The starting design was a 113-residue nanobody directed at a DUF1127 domain-containing protein from Rhodobacterales.

Target sequence: MAQVINFPSATTTSGFGHGLFSAIARAVADYRLFLRTLTELRALNDRELRDLGISRYSIREIAYDSVYGR

Starting nanobody: DVQLVESGGGLVQPGGSLRLSCAASESSYFSTISAWYRQGPGEQRELVAVIILETTEKYADSVKGRFTISRDNAKNMVYLLMSNLRPEDTAVYYCNRVNSGPWGQGTQVTVSS

Folding the sequences together gives this model.
């Protein structure tokens, strides 16, 4: 054991590195959820949008607010 | 194949209330959007409510203020609380996600004096 370097990715004693990876992972998960929500809302046909009173031009905003406003 | 089971329908007087329930045989079937549809006699199936995740609810104008869609992720259930029911709400009600089949048997709601 000549090396004094710990295995840094496994045992970070500060919360800084772990907190950053967790924040990135959460941001990626939220973005994937946003894309999925967007895809499902865009699958609504013109009649379904009319039934709900939703403009096709507001779908991105609705998806964004649903995921990030929670 | 996914099986959708709607329940809670019945015969009710105008002004009455009912709560519909929906279960899917696969827990992942309602991934982001859950919906309630209805089909009245001689009419095409129409979308009446959606819930996006657990946060955003959208309703048809004809049911706004009277119907509430909700979701219980722990039980994997979707609900429609119908209040102040009117004869024109008479229909078979179906749950699903948007732009997808299959369909369940539905649950009949009849509003009549």
């Amino acid at each position: 054991m000549a090396q004094v370097i710990n295995f840094p990715s496994a045992t970070t004693t500060s919360g800084f590195g772990h907190g950053l990876f967790s924040a990135i992972a959460r941001a990626v998960a939220d973005y994937r959820l946003f894309l999925r929500t967007l895809t499902e809302l865009r699958a609504l046909n013109d009649r379904e949008l009319r039934d709900l009173g939703i403009s096709r031009y507001s779908i991105r905003e609705i998806a964004y607010d649903s995921v990030y406003g929670r | 194949d996914v099986q959708l089971v709607e329940s809670g329908g019945g015969l009710v007087q105008p002004g009455g209330s009912l709560r519909l329930s929906c279960a899917a045989s696969e827990s992942s079937y309602f991934s982001t959007i859950s919906a309630w549809y209805r089909q009245g006699p001689g009419e095409q199936r129409e979308l009446v409510a959606v819930i996006i995740l657990e946060t955003t609810e959208k309703y048809a104008d004809s049911v706004k203020g009277r119907f509430t869609i909700s979701r219980d992720n722990a039980k994997n259930m979707v609900y429609l609380l119908m209040s102040n029911l009117r004869p024109e709400d008479t229909a078979v009600y179906y749950c699903n996600r948007v732009n997808s089949g299959p369909w369940g048997q539905g649950t009949q709601v009849t509003v009549s004096s």

All structures and binding changes described here are computational predictions, not experimental observations. Residues are numbered sequentially along each chain, not by an antibody scheme.

The nanobody lay across a mostly helical surface. In CDR1, T32 and I33 gathered around target E40. In CDR2, I52 and L53 covered target L33, L41, S66 and V67, while T55 and T56 hydrogen-bonded to target S66. CDR3 met target E40, A43 and L44. The framework also took part, with L47 resting on target E48 and L52, and Q44 hydrogen-bonding to target R47.

## Round 1: T32→D, I33→V, L53→Y

Binder T32 had touched target R36 and hydrogen-bonded to E40, I33 had lain against target E40 and L41, and L53 had covered target L33, S66 and V67. With the three changes, predicted binding was weaker, and the starting design remained the reference.

D32 formed a salt bridge with target R36 but placed its negative charge near E40. V33 lacked the contact with target L41, and Y53 exchanged target S66 and V67 for R70. Charge repulsion and lost nonpolar packing may have outweighed the new polar contacts.

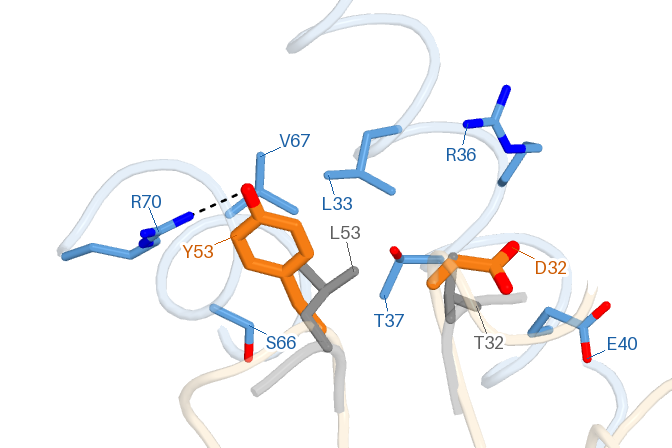
L53→Y and T32→D are shown near target L33, R36, E40 and R70, with old side chains gray, new ones orange and target residues blue. Dashes in these pictures mark polar contacts in a single prediction; the text goes by what most predictions agree on, which may be fewer bonds.

## Round 2: I52→V, K58→L, G101→S

Binder I52 had rested on target L41 and S66, and K58 on target I54 and I62, while G101 had no lasting contact. Computed binding went up, and this design became the reference.

The smaller V52 kept both partners, L58 settled against target L52 and I54, and binder N99 gained a hydrogen bond to target E48. S101 stayed off the interface. Leucine probably suited the nonpolar patch better than a charged lysine, though its effect was not isolated.

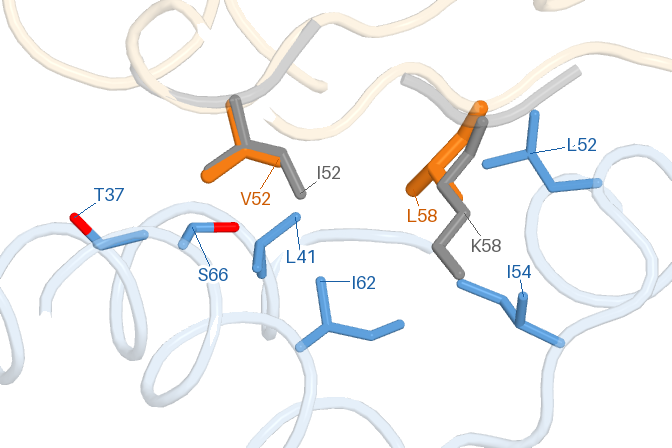
I52→V and K58→L are shown with target L41, L52, I54, I62 and S66.

## Round 3: L53→Y, L58→Q, Y59→H

In the reference, L53 sat on target L33, S66 and V67, L58 met target L52 and I54, and Y59 grazed target D51 and L52. The changes were predicted to diminish binding greatly and were dropped.

Y53 kept leucine's partners and added a hydrogen bond to target T37, and H59 remained peripheral. Q58 lost target L52. A polar amide on that nonpolar patch was one plausible cost.

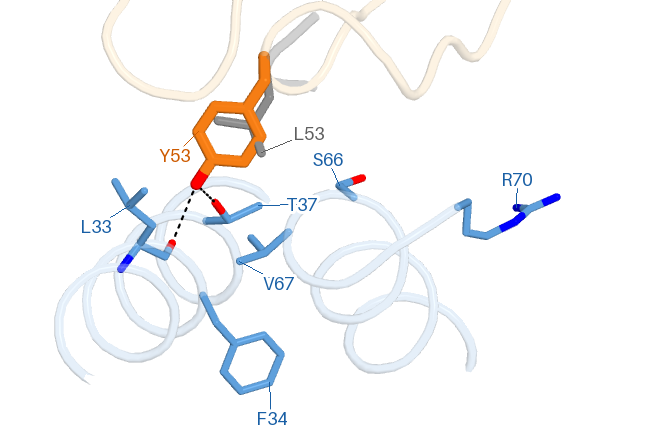
L53→Y is shown among target L33, T37, S66 and V67.

## Round 4: S28→H, S31→I, V52→F

Binder S28 had no regular partner, S31 hydrogen-bonded to target R36, and V52 contacted target L41 and S66. Predicted binding was far weaker, so the reference stood.

H28 made no lasting contact, and I31 gave up the hydrogen bond. F52 reached target T37 as well, but binder I33 lost target L41, suggesting that the ring crowded its neighbour.

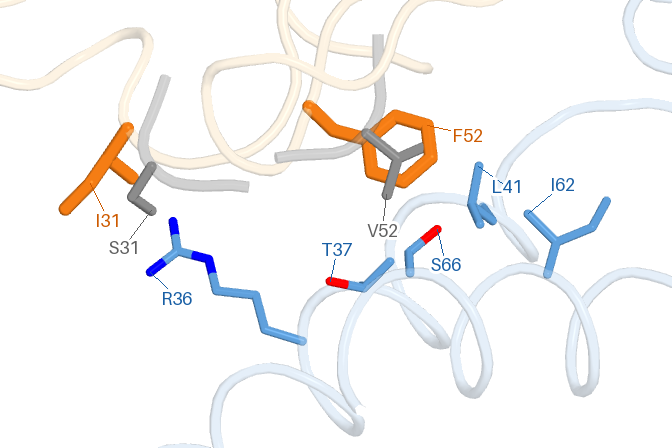
V52→F and S31→I appear beside target R36, T37, L41 and S66.

## Round 5: T55→H, T56→Y, R97→I

Binder T56 had hydrogen-bonded to target S66, whereas T55 only brushed target S66 and R70, and R97 brushed target E40. Computed binding was essentially unchanged, and the changes were not kept.

H55 leaned on target R70, Y56 spread over target I62, D65 and S66, and I97 had no steady partner. The added packing may have offset the missing hydrogen bond.

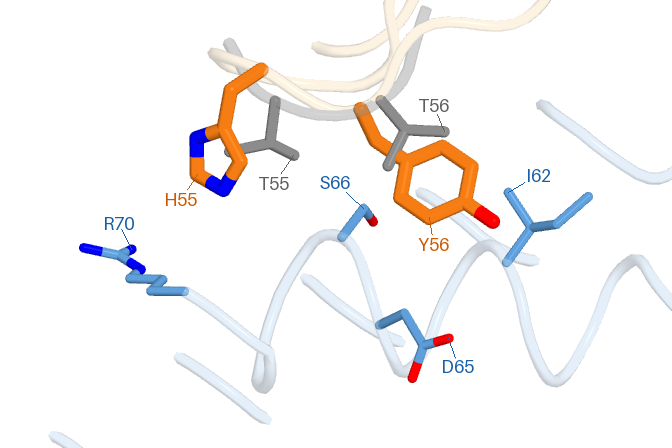
T56→Y and T55→H are drawn with target I62, D65, S66 and R70.

## Round 6: T32→S, I33→L, L53→F

Binder T32 and I33 had together contacted target R36, E40 and L41, with L53 on target L33, S66 and V67. Predicted binding stayed about level, leaving the reference in place.

S32 preserved the hydrogen bond to target E40, but the new leucine lost target L41. F53 left target S66 and V67 for R36, T37 and E40. The binder seemed to have traded one set of contacts for a comparable one.

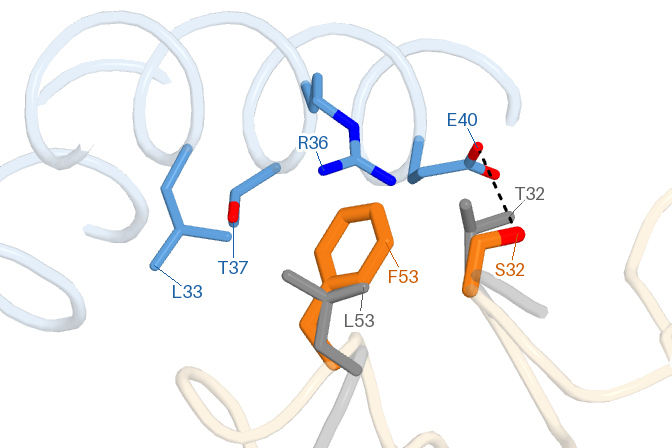
L53→F and T32→S are shown near target L33, R36, T37 and E40, with the old binder overlaid on the new pose.

## Round 7: F30→S, S31→I, T32→L, I33→V

Within CDR1, F30 had no steady contact, S31 hydrogen-bonded to target R36, T32 engaged target R36 and E40, and I33 lay on target E40 and L41. The set was predicted to boost binding and was carried forward as the reference.

L32 stretched along target L33, R36, T37 and E40. Both L32 and V33 made backbone hydrogen bonds to target E40, which S30 and I31 only skimmed. Leucine's broader coverage of the helix was a likely benefit, with the backbone supplying polar partners for the glutamate, but the four changes could not be separated.

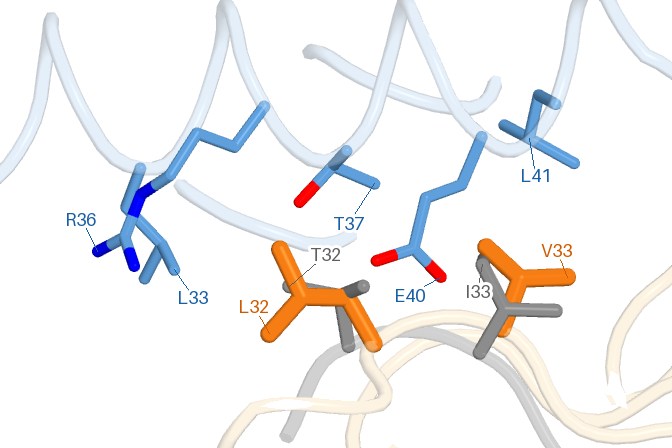
T32→L and I33→V are shown against target L33, R36, T37, E40 and L41.

## Round 8: L32→E, V52→R, Y59→F

Binder L32 had lined the target helix from L33 to E40, V52 had met target L41 and S66, and Y59 had lightly touched target D51 and L52. Computed binding went down sharply, and the reference was retained.

The variant could not be placed reliably, so its contacts were unknown. Putting charges at two packed, nonpolar positions was a plausible cause.

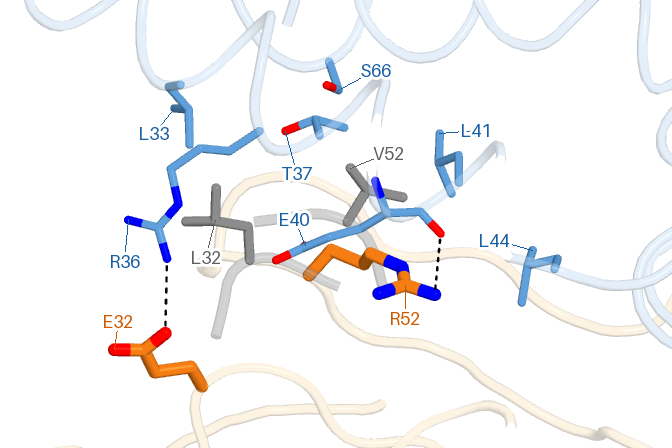
V52→R and L32→E appear with target R36, E40, L41 and S66.

## Round 9: L32→F, L53→A, T56→S, V98→I

Binder L32 had spanned target L33, R36, T37 and E40, and L53 had covered target L33, S66 and V67. T56 hydrogen-bonded to target S66, and V98 sat on target A43 and L44. Predicted binding was much weaker, and nothing was kept.

S56 and I98 preserved their contacts. F32, however, reached only target R36 and E40, and A53 lost leucine's packing, making just a backbone hydrogen bond to target E40. Those losses probably outweighed a new salt bridge between binder E54 and target R36.

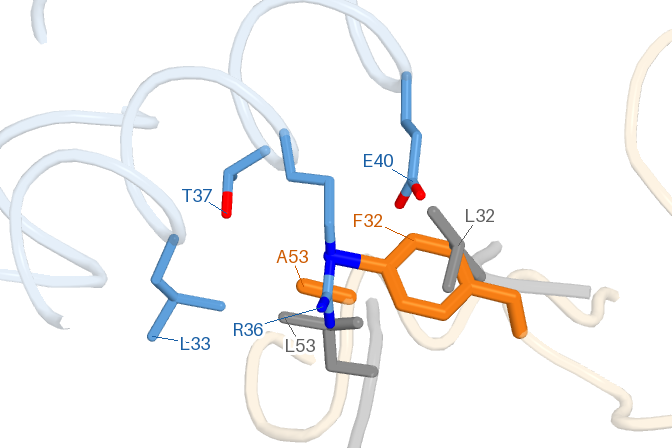
L53→A and L32→F are drawn near target L33, R36, T37 and E40, with the old binder superimposed on the new pose.

## Round 10: I31→A, T55→D, N99→G

All three binder residues had made only glancing contacts: I31 with target E40, T55 with target S66, and N99 with target A43, N45 and E48. Computed binding hardly moved, and the reference stayed.

A31 and G99 remained marginal, and D55 had no lasting contact. These edge side chains appeared to contribute little.

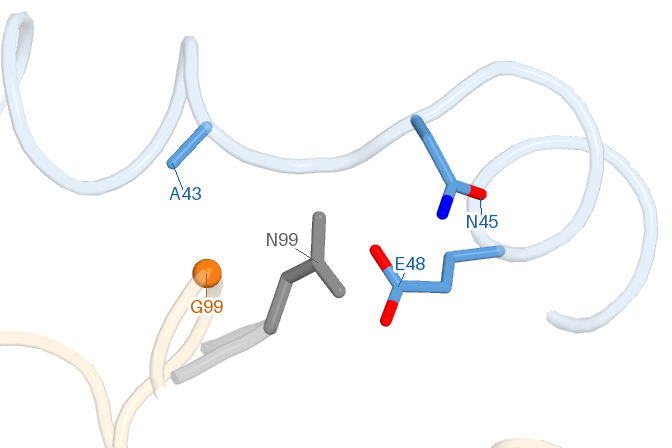
N99→G is shown beside target A43, N45 and E48.

## Round 11: V33→K, L53→I, Y59→L

Binder V33 had rested on target E40 and L41, L53 on target L33, S66 and V67, and Y59 lightly on target D51 and L52. The combination was predicted to diminish binding severely and was discarded.

K33 formed a salt bridge with target E40 but lost L41, and I53 lost target S66 and V67. L59 stayed marginal. Binder L32 also came away from target L33, R36 and T37. The new ion pair apparently could not repay so much disrupted packing.

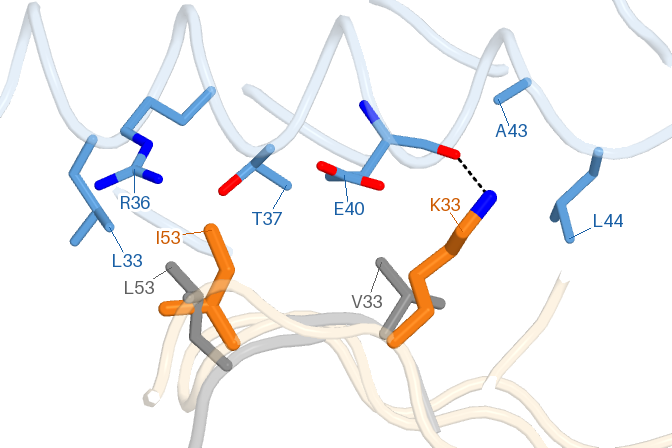
L53→I and V33→K are shown near target L33, R36 and E40, with the old binder laid over the new pose.

## Round 12: L32→A, V52→N, V98→I

In the reference, L32 ran along target L33, R36, T37 and E40, V52 touched target L41 and S66, and V98 touched target A43 and L44. Far weaker predicted binding ruled this set out.

No dependable arrangement of the complex emerged, so contacts could not explain the result. Chemically, alanine would remove much of leucine's packing surface, and asparagine would put a polar group beside target L41.

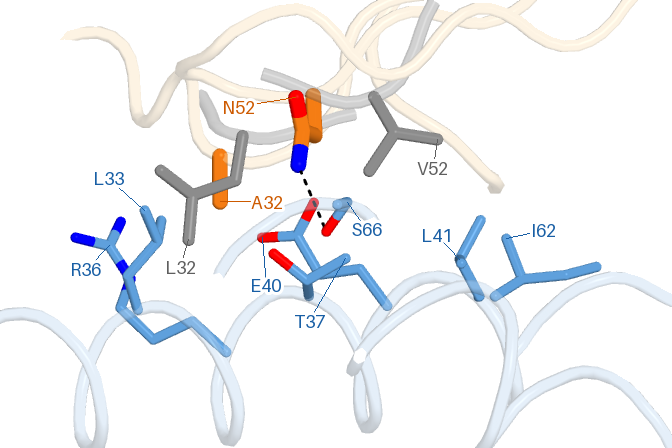
L32→A and V52→N are drawn with target L33, R36, E40, L41 and S66.

## Round 13: S28→I, S34→L, N99→G

Binder S28 and S34 had no steady contact with the target, and N99 merely brushed target A43, N45 and E48. Computed binding went up, making this the new reference.

Neither I28 nor L34 engaged the target, and G99 grazed target A43. Elsewhere, binder L47 gained a backbone hydrogen bond to target D51, and L58 reached target I62. Contacts at the changed positions did not explain the gain, though an indirect effect on how the binder sat was possible.

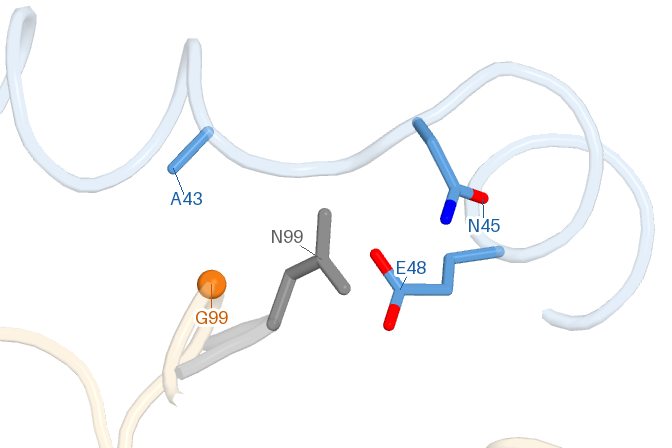
N99→G appears with target A43, N45 and E48.

## Round 14: V52→T, L53→W, Y59→L, G99→K

Binder V52 and L53 had jointly covered target L33, L41, S66 and V67, while Y59 skimmed target L52 and G99 skimmed target A43. Predicted binding was much weaker, and the reference held.

T52 hydrogen-bonded to target S66 but lost L41, and W53 retained only target L33. L59 and K99 stayed peripheral. Binder L32 lost target T37 and its backbone bond to E40. A polar group and a bulky ring probably fitted this closely packed region poorly.

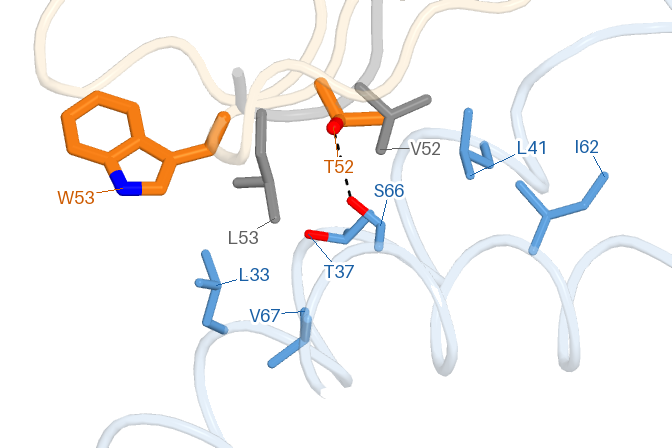
V52→T and L53→W are shown among target L33, L41, S66 and V67.

## Round 15: S30→N, L58→P, Y59→I, V98→Y

Binder L58 had lain against target L52 and I62, and V98 against target A43 and L44. S30 had grazed target R36 and E40, and Y59 target L52. Computed binding went down steeply, and the changes were set aside.

P58 kept only a faint contact with target L52, and Y98 exchanged target L44 for E40. N30 and I59 remained marginal. Lost nonpolar contact was a likely cause, and proline may also have distorted its strand.

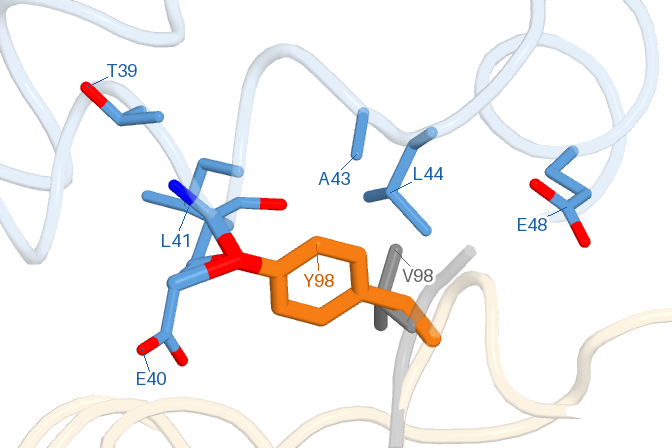
V98→Y is drawn beside target E40, A43 and L44.

## Round 16: L32→N, T55→E, T56→V

Binder L32 had covered target L33, R36, T37 and E40, and both threonines had hydrogen-bonded to target S66. These changes were predicted to diminish binding greatly and were not adopted.

N32 contacted only target E40. E55 moved to target L33 and V56 lay on target T37 and S66, neither keeping its hydrogen bond. Binder V33 also lost target L41 and its backbone bond to E40. Loosening both CDR1 and CDR2 probably accounted for the drop.

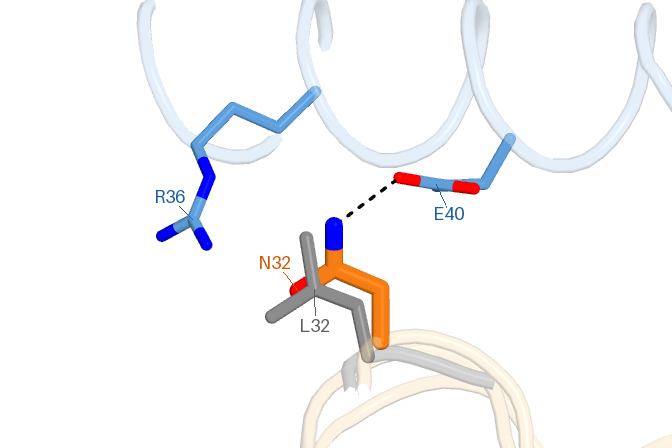
L32→N is shown near target R36 and E40, with the old binder overlaid on the new pose.

## The final design

The best design came from round 13 and combined the changes of rounds 2, 7 and 13. Its predicted binding was far stronger than that of the start, and its interface was modelled with confidence.

Final nanobody: DVQLVESGGGLVQPGGSLRLSCAASESIYSILVLAWYRQGPGEQRELVAVIVLETTELYADSVKGRFTISRDNAKNMVYLLMSNLRPEDTAVYYCNRVGSSPWGQGTQVTVSS

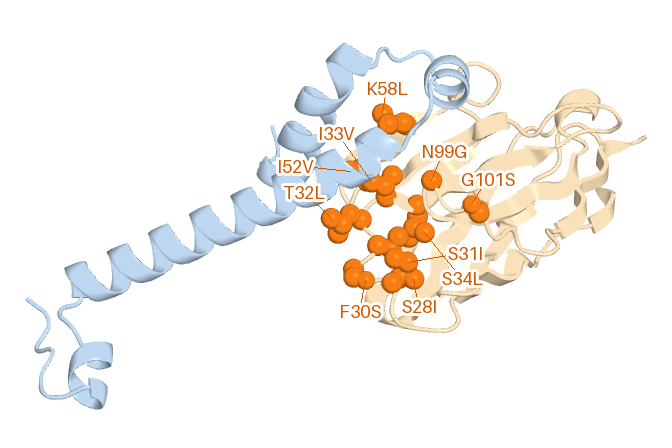
The whole final complex is shown with the target pale blue, the binder pale orange and side chains that differ from the start as orange spheres.

## What this target wants

Because changes always came in groups, preferences at single positions are inferences. The predictions favored medium-sized aliphatic side chains at the heart of the interface: binder L32 along the target helix from L33 to E40, V33 and V52 against target L41, and L53 across target L33, S66 and V67. Binder L58 on target L52 and I62, and V98 on target A43 and L44, extended that packing.

Hydrogen bonds surrounded this core. They linked the CDR1 backbone to target E40, binder T55 and T56 to target S66, and framework Y37, Q44 and L47 to target E48, R47 and D51, respectively. Binder positions 31, 55, 56 and 99 accepted some variation.

The predictions disfavored sets that put charge at binder positions 32, 33 or 52, a polar or aromatic residue at 52, or glutamine or proline at 58. Every set that replaced L32 had far weaker predicted binding, and among replacements for L53, only the set containing phenylalanine broke even. Overall, they favored preserving close nonpolar packing over trading it for a new salt bridge or hydrogen bond.